Engineer: The binder covers a helix, a neighbouring strand and nearby loops on a DUF551 domain-containing protein from an unclassified Mucilaginibacter.

The target is: MTWISIKEKLPAENQPVLLYNINSDPDTVYGLLDNYLVSALTTKNGQPEWEDHLAAPQSLTNYTHWMPLPEPPRSEDEHARAIQMVADSIVSHHIPNDSRLNEFSFRIIVEGQAYEVSYKKDADGYWAFTRYK

The starting minibinder, 79 residues long, is: SLSDLDFDAILDALRRLISDDRDAAVDVEASLDILSSPDGRDVLLIFRYLFRYADGSSTDIYIIVDEDGNVRVYKIKNQ

A model of the two together, with the target as the first chain:
């Protein structure tokens, strides 16, 4: 999916999208991600605006482009590293309380695809990522 | 490209940003999307975490990471 100009088409209301402001200065060290916002279009008093649940709504023209939250392909090695990174970030939630168990699995989504990731106890008793499917 | 990213640093940042919600939740969903900016200058990682709590409420956290490792966080809380 490619970036869509707000001058050409607006997203559906209440659909979460990624916003981008092509006019911001990317060389501003402290503001690089100020170019982006995850938001949804809303209408208040006949005026479209970008919803922000943590701050005041933003003017429609603060951003120039939008896209749906979507997928791209990756090399097999980069893809595997991305899967493990996401799994590792939440693995502590899934570790079983039953010390007799030596393996567990859970599901994550990477680039729109569901993966079952597995961890096993190593020889030292620590949980290690082993595979995904 | 993803090969230029410091995955260990990104993972450390993710853990810091989500640990309270992850530890409090009864259910967690995690996803990652990888995008190019419209001008082709940037590759972005978009992590989304959905934490559900015992009282039926939930929190959506979006974490956007660029090629330089800059991070932006958006939290959306739902009843």
């Amino acid at each position: 999916m490619t970036w869509i100009s707000i001058k050409e088409k607006l997203p559906a209301e209440n659909q979460p999208v990624l916003l981008y402001n092509i006019n911001s200065d990317p060389d501003t060290v402290y503001g690089l991600l100020d170019n982006y916002l995850v938001s949804a279009l809303t209408t208040k008093n006949g005026q479209p605006e970008w919803e922000d649940h943590l701050a005041a709504p933003q003017s429609l023209t603060n951003y120039t482009h939008w896209m749906p939250l979507p997928e791209p392909p990756r090399s097999e090695d980069e893809h595997a590293r991305a899967i493990q990174m996401v799994a590792d970030s939440i693995v502590s939630h899934h570790i079983p309380n039953d010390s007799r168990l030596n393996e567990f699995s859970f599901r994550i989504i990477v680039e729109g695809q569901a993966y079952e990731v597995s961890y096993k106890k190593d020889a030292d008793g620590y949980w290690a990522f082993t595979r995904y499917k | 490209s993803l090969s230029d990213l410091d995955f260990d640093a990104i993972l450390d940042a993710l853990r810091r940003l989500i640990s309270d919600d992850r530890d409090a939740a009864v259910d967690v969903e995690a996803s990652l999307d990888i995008l190019s900016s419209p001008d082709g200058r940037d590759v972005l990682l978009i992590f989304r975490y959905l934490f559900r709590y015992a009282d039926g409420s939930s929190t959506d956290i979006y974490i956007i990471v660029d090629e330089d490792g800059n991070v932006r966080v958006y939290k959306i809380k739902n009843q």

Analyst: The binder lays its first helix against the target's helix, around Met85 and Ser89, and pairs its first strand with the target's Ile109 and Glu111. All structures here are predicted, and the verdicts on binding are computed from them, not measured.

Engineer: Is p.Asp23Ala an upgrade?

Analyst: Yes, a large predicted upgrade, and it carries forward. Asp23, in the binder's first helix, only grazes the target's Ser92, and alanine makes no lasting contact. The binder shifts, its Arg22 losing a backbone hydrogen bond to the target's His93 and its Arg72 leaving the target's Leu33 and Asp34. These contacts don't explain the gain.

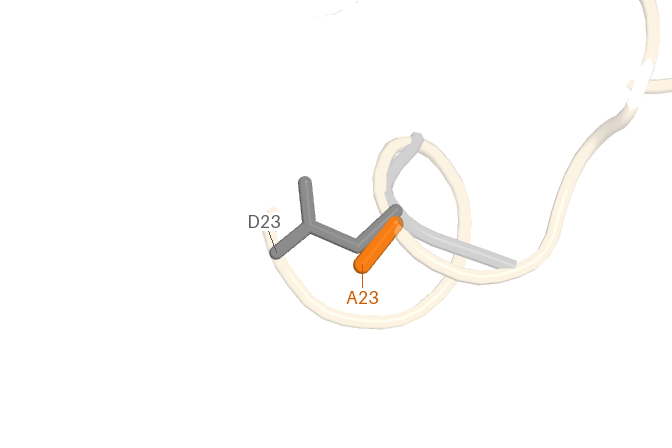
The p.Asp23Ala site with the old binder laid onto the new pose, old side chain gray and new orange; target residues, blue in close-ups, are too distant to be drawn. Here and below, any dashes link polar atoms that lie close in one sampled model; the text follows the consensus of the predictions, so the two can differ.

Engineer: Choose one label for p.Ala30Glu/p.Asp33Glu: beneficial, detrimental, or neutral.

Analyst: Strongly detrimental in the prediction, with no reliable pose. Both sit in the binder's first strand. Ala30 rests against the target's Ile90 and shares backbone hydrogen bonds with Ile109, while Asp33 only brushes the target's Glu111 and Gly112. A long, charged side chain may not fit beside Ile90, but neither swap is isolated.

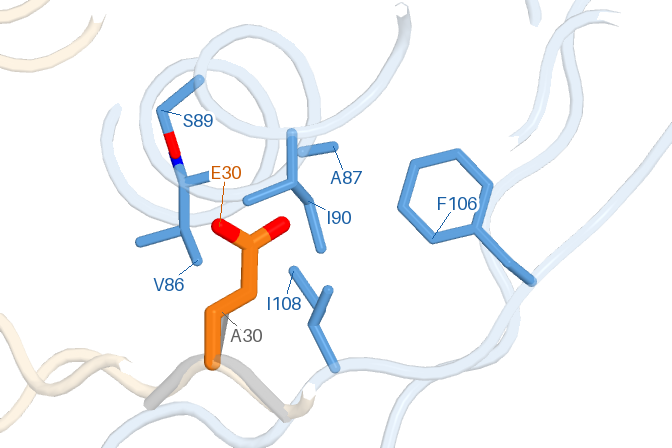
The p.Ala30Glu swap laid onto the earlier pose, with target Val86, Ile90 and Ile108 among its neighbours.

Engineer: I'm thinking about p.Ile34Val. Worth it?

Analyst: Probably not; binding is predicted to fall steeply. Ile34, on the same binder strand, lies against the target's Arg74 and Glu111, and with valine there is no dependable pose. Charged side chains have nonpolar stems, and isoleucine's extra carbon may help fill the space beside them.

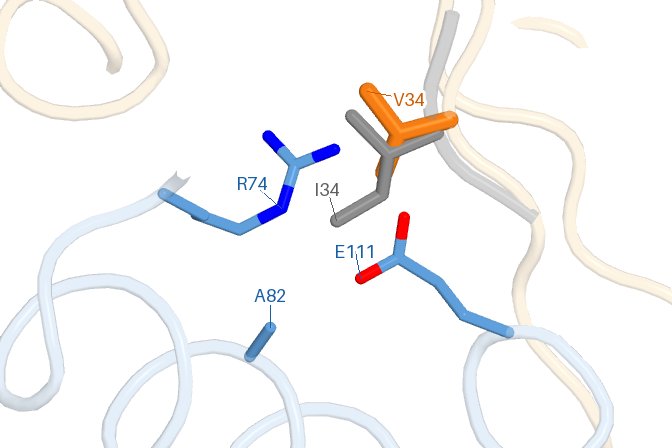
The p.Ile34Val swap laid onto the earlier pose, near target Arg74, Ala82 and Glu111.

Engineer: Would p.Ser36Gln/p.Val43Thr make the binder better?

Analyst: Probably, yes; predicted binding improves, making this the best design so far. Ser36, in the binder's first strand, hydrogen-bonds to the target's Arg74 and, through its backbone, to Glu71. The longer glutamine lies against Glu71 instead. Position 43, in the binder's second strand, has no consistent target contact before or after. Either swap could be responsible, and both stay.

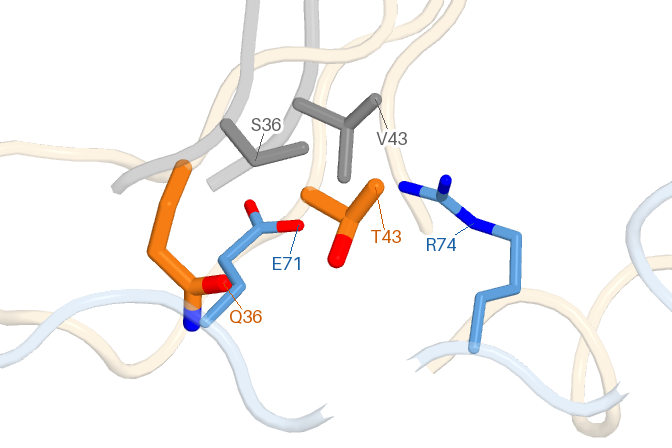
The p.Ser36Gln/p.Val43Thr design, with target Glu71 and Arg74.

Engineer: Estimate whether p.Phe47Asn improves, impairs, or maintains binding.

Analyst: It likely impairs it severely, and no credible pose emerges. Phe47 reaches from the binder's second strand to the target's Met85 and Val86. Small, polar asparagine is presumably a poor substitute for an aromatic ring on that hydrophobic patch.

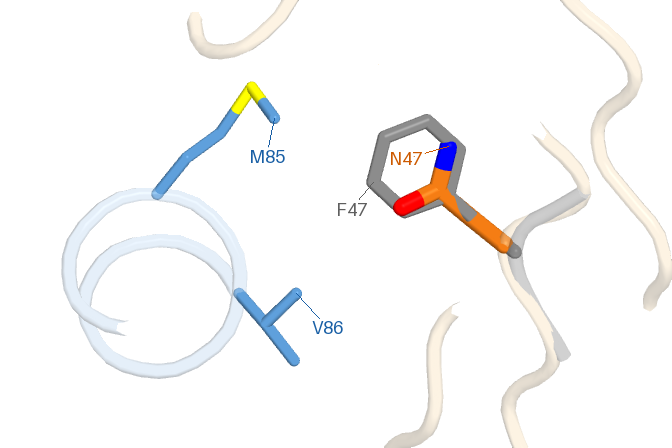
The p.Phe47Asn swap laid onto the earlier pose, beside target Met85 and Val86.

Engineer: How does p.Leu11Lys look for binding?

Analyst: Poor; predicted binding deteriorates. Leu11, in the binder's first helix, sits against the target's Asp88 and Ser89. Lysine touches Met85 and forms a salt bridge with Asp88 but leaves Ser89, while binder Ile34 picks up contact with the target's Arg74. The charge pair apparently fails to repay the loss of leucine's compact, nonpolar fit.

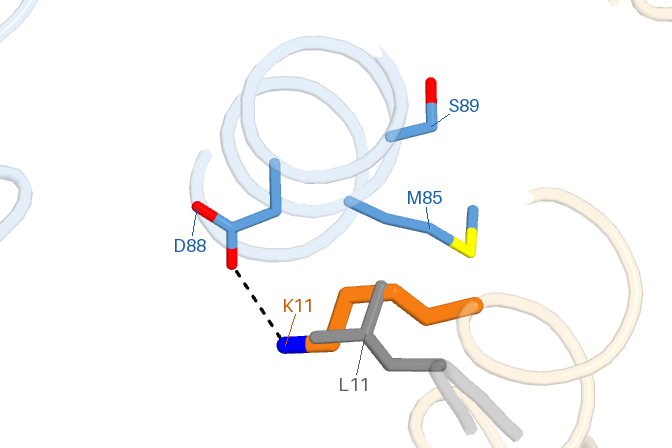
The p.Leu11Lys swap, with target Met85, Asp88 and Ser89.

Engineer: Is p.Gln36Met an upgrade?

Analyst: No, more of a predicted sidegrade, so Gln36 stays. Methionine at this binder position leans on the target's Glu71 just as glutamine does. The two have similar reach, which suggests that the amide is dispensable for this contact.

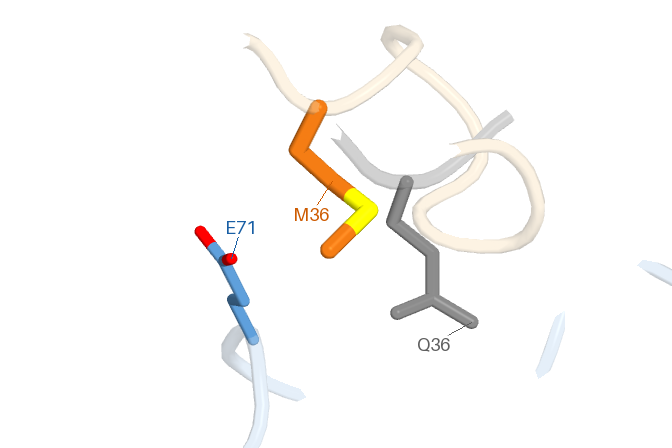
The p.Gln36Met swap beside target Glu71.

Engineer: Which label fits p.Leu11Tyr/p.Arg41Leu: beneficial, detrimental, or neutral?

Analyst: Detrimental by a wide margin in the model, which gives no trustworthy pose. Tyrosine may be too bulky where binder Leu11 meets the target's Asp88 and Ser89. In a binder loop, leucine cannot replace Arg41's side-chain hydrogen bond to the backbone of the target's Asn14. This design cannot apportion the damage.

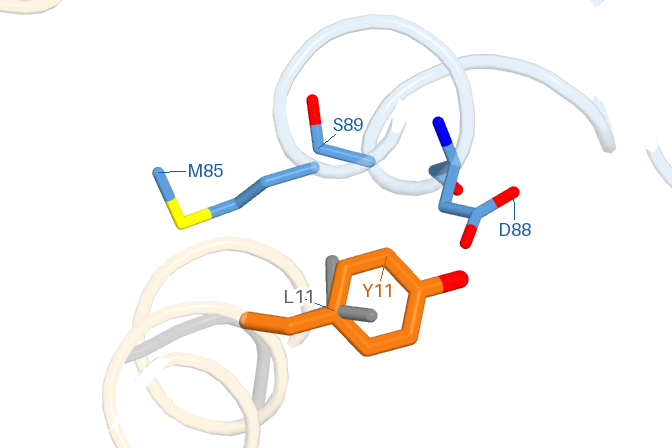
The p.Leu11Tyr swap laid onto the earlier pose, near target Met85, Asp88 and Ser89.

Engineer: What about p.Arg41Lys? Worth it?

Analyst: Not for binding; no real change is expected, and Arg41 stays. Lysine keeps the charge but loses the hydrogen bond to the target's Asn14, with nothing steady in its place, while binder Ile34 gains contact with the target's Arg74. That bond seems expendable, which casts some suspicion on tyrosine in the previous design without clearing Leu41.

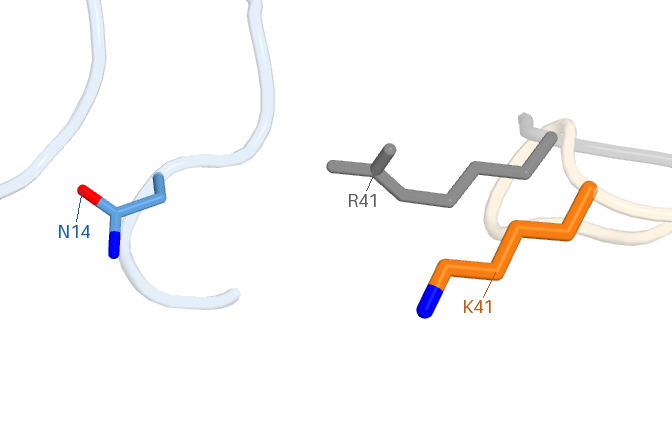
The p.Arg41Lys swap near target Asn14.

Engineer: Would p.Phe7Leu/p.Ala25Val make the binder better?

Analyst: Probably not; the prediction looks far worse, without a convincing pose. Phe7, in the binder's first helix, spreads across the target's Arg81, Ala82 and Met85, whereas Ala25, in a binder loop, hardly reaches the target's His93. Losing the broad ring is the more obvious suspect, though a branched valine could also strain the loop.

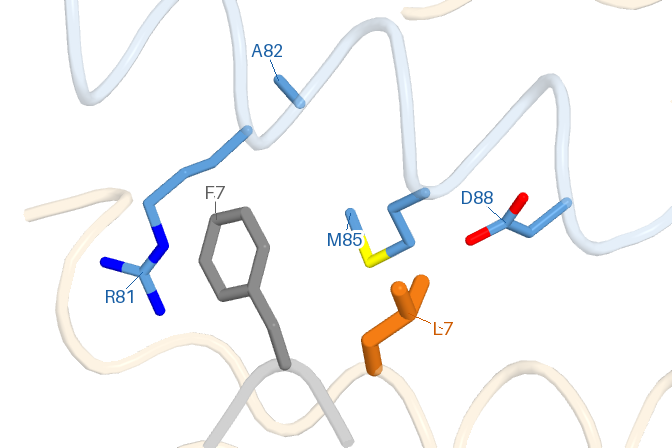
The p.Phe7Leu swap laid onto the earlier pose, with target Arg81, Ala82, Met85 and Asp88.

Engineer: Does p.Ser3Val improve, impair, or maintain binding, in your estimate?

Analyst: It likely maintains it, and Ser3 is retained. This loop residue near the binder's N-terminus hydrogen-bonds to the target's Glu78 through its backbone. Valine makes the same bond, which is probably why the side chain matters little.

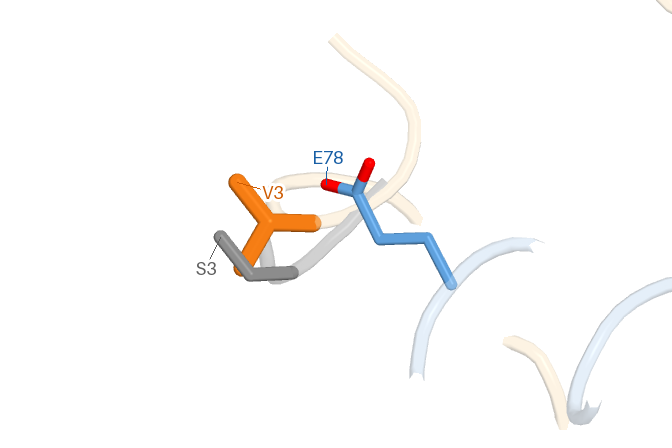
The p.Ser3Val swap beside target Glu78.

Engineer: How does p.Arg22Leu look for binding?

Analyst: Promising: predicted binding improves, and this becomes the best design so far. Arg22, in the binder's first helix, hydrogen-bonds to the target's Ser92 and the backbone of Ser89. Leucine gives up both bonds and settles against Ile90 and His93. Covering that isoleucine and ring with a nonpolar side chain seems worth more than polar bonds that must compete with water.

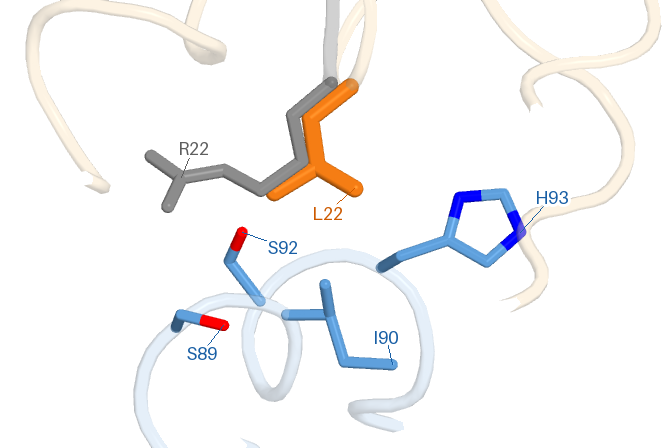
The p.Arg22Leu swap, with target Ser89, Ile90, Ser92 and His93.

Engineer: Is p.Ile10Val/p.Ile34Val an upgrade?

Analyst: No, a large predicted downgrade. Each swap trims one carbon, yet binder position 10, in the first helix, still touches the target's Met85, and position 34 still touches the target's Arg74 and Glu111. The contacts don't account for the drop, but Val34 is suspect given its earlier result alone.

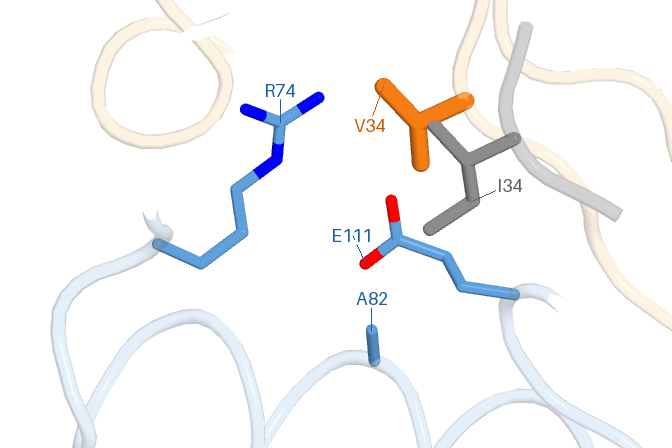
The p.Ile34Val swap, with target Arg74, Ala82 and Glu111.

Engineer: With Leu22 in place, is p.Phe47Asn beneficial, detrimental, or neutral?

Analyst: Again predicted to be strongly detrimental. This time there is a pose, though shifted, and asparagine scarcely reaches the target's Met85 and Val86, which the ring covers. Binder Leu14 gains contact with Met85, but binder Leu2, Phe7 and Gln36 lose the target's Arg74, Ala82 and Glu71, respectively. Phe47 appears to help seat the whole binder.

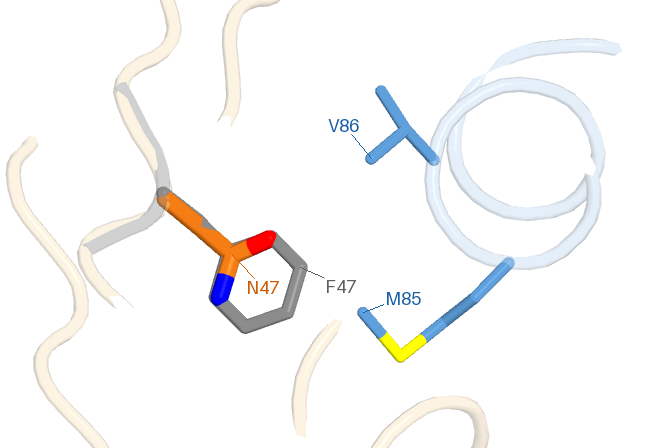
The p.Phe47Asn site with the old binder laid onto the new pose, beside target Met85 and Val86.

Engineer: I'm considering p.Leu14Asn. Is it worth it?

Analyst: Probably not; a sharp fall in binding is predicted. Leu14, in the binder's first helix, rests on the target's Ser89, while asparagine holds no stable contact. The pose moves, and binder Leu2 parts from the target's Arg74. Although serine is polar, this spot seems to call for nonpolar packing.

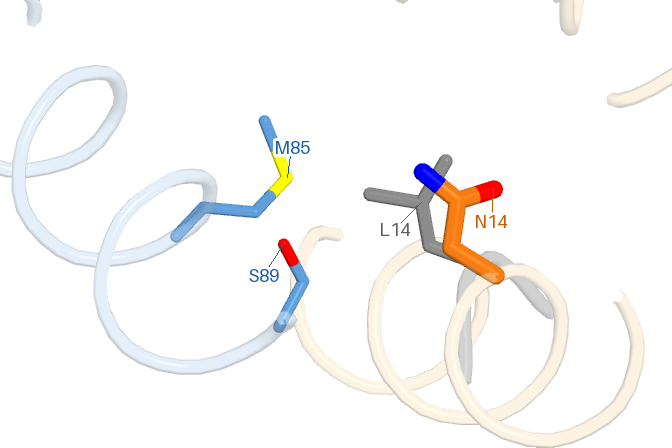
The p.Leu14Asn swap near target Met85 and Ser89.

Engineer: Would p.Ile10Val alone make the binder better?

Analyst: Probably not; predicted binding looks about the same, so Ile10 stays. Either side chain at this binder position reaches the target's Met85. That points to p.Ile34Val as the main cost in the earlier pair: the same small trim is tolerated at one site and damaging at another.

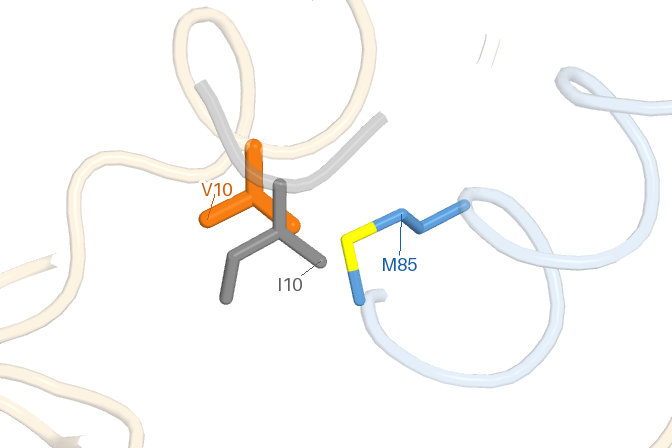
The p.Ile10Val swap beside target Met85.

Engineer: Estimate whether p.Ile76Arg improves, impairs, or maintains binding.

Analyst: It likely impairs it greatly. Ile76, in the binder's fourth strand, has no steady target contact in the best design so far, while arginine hydrogen-bonds to the backbone of the target's Asn14. The pose shifts, bringing binder Pro38 against the target's Trp3, Tyr20 and Tyr36 and taking binder Gln36 off the target's Glu71. The added contacts may come at the price of a poorer overall fit.

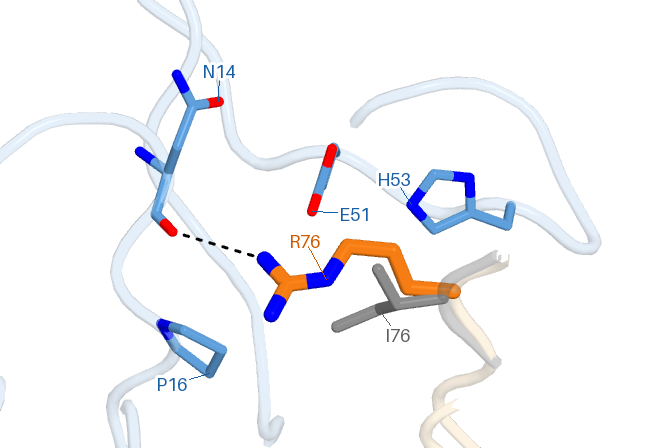
The p.Ile76Arg site with the old binder laid onto the new pose, near target Asn14, Pro16, Glu51 and His53.

Engineer: Which design comes out best overall?

Analyst: The one carrying p.Arg22Leu/p.Asp23Ala/p.Ser36Gln/p.Val43Thr. It is predicted to bind far better than the start, with a confidently modelled interface.

Its sequence is: SLSDLDFDAILDALRRLISDDLAAAVDVEASLDILQSPDGRDTLLIFRYLFRYADGSSTDIYIIVDEDGNVRVYKIKNQ

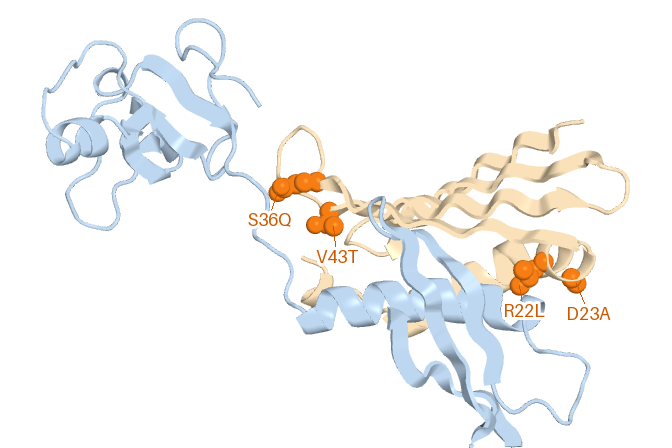
The final complex, target pale blue and binder pale orange, with side chains that differ from the start as orange spheres.

Engineer: So what does this target want from a binder?

Analyst: The predictions favor nonpolar cover along the target's helix. On the binder, that means Phe47 over the target's Met85 and Val86, Leu11 and Leu14 around its Ser89, and Leu22 against its Ile90 and His93. They also favor the full length of binder Ile34 beside the target's Arg74 and Glu111, and alanine over aspartate at binder position 23, for reasons that remain unclear.

The favored design keeps backbone pairing from binder Ala30 and Leu32 to the target's strand. An aromatic at binder position 7 and a small residue at 30 look prudent, though both were only changed alongside other swaps. There is latitude at binder positions 3, 10, 36 and 41, which accept valine, valine, methionine and lysine, respectively.

The predictions argue against shortening Ile34, putting asparagine at binder positions 14 or 47, and adding lysine at 11 or arginine at 76, even where the charge brings a new salt bridge or hydrogen bond.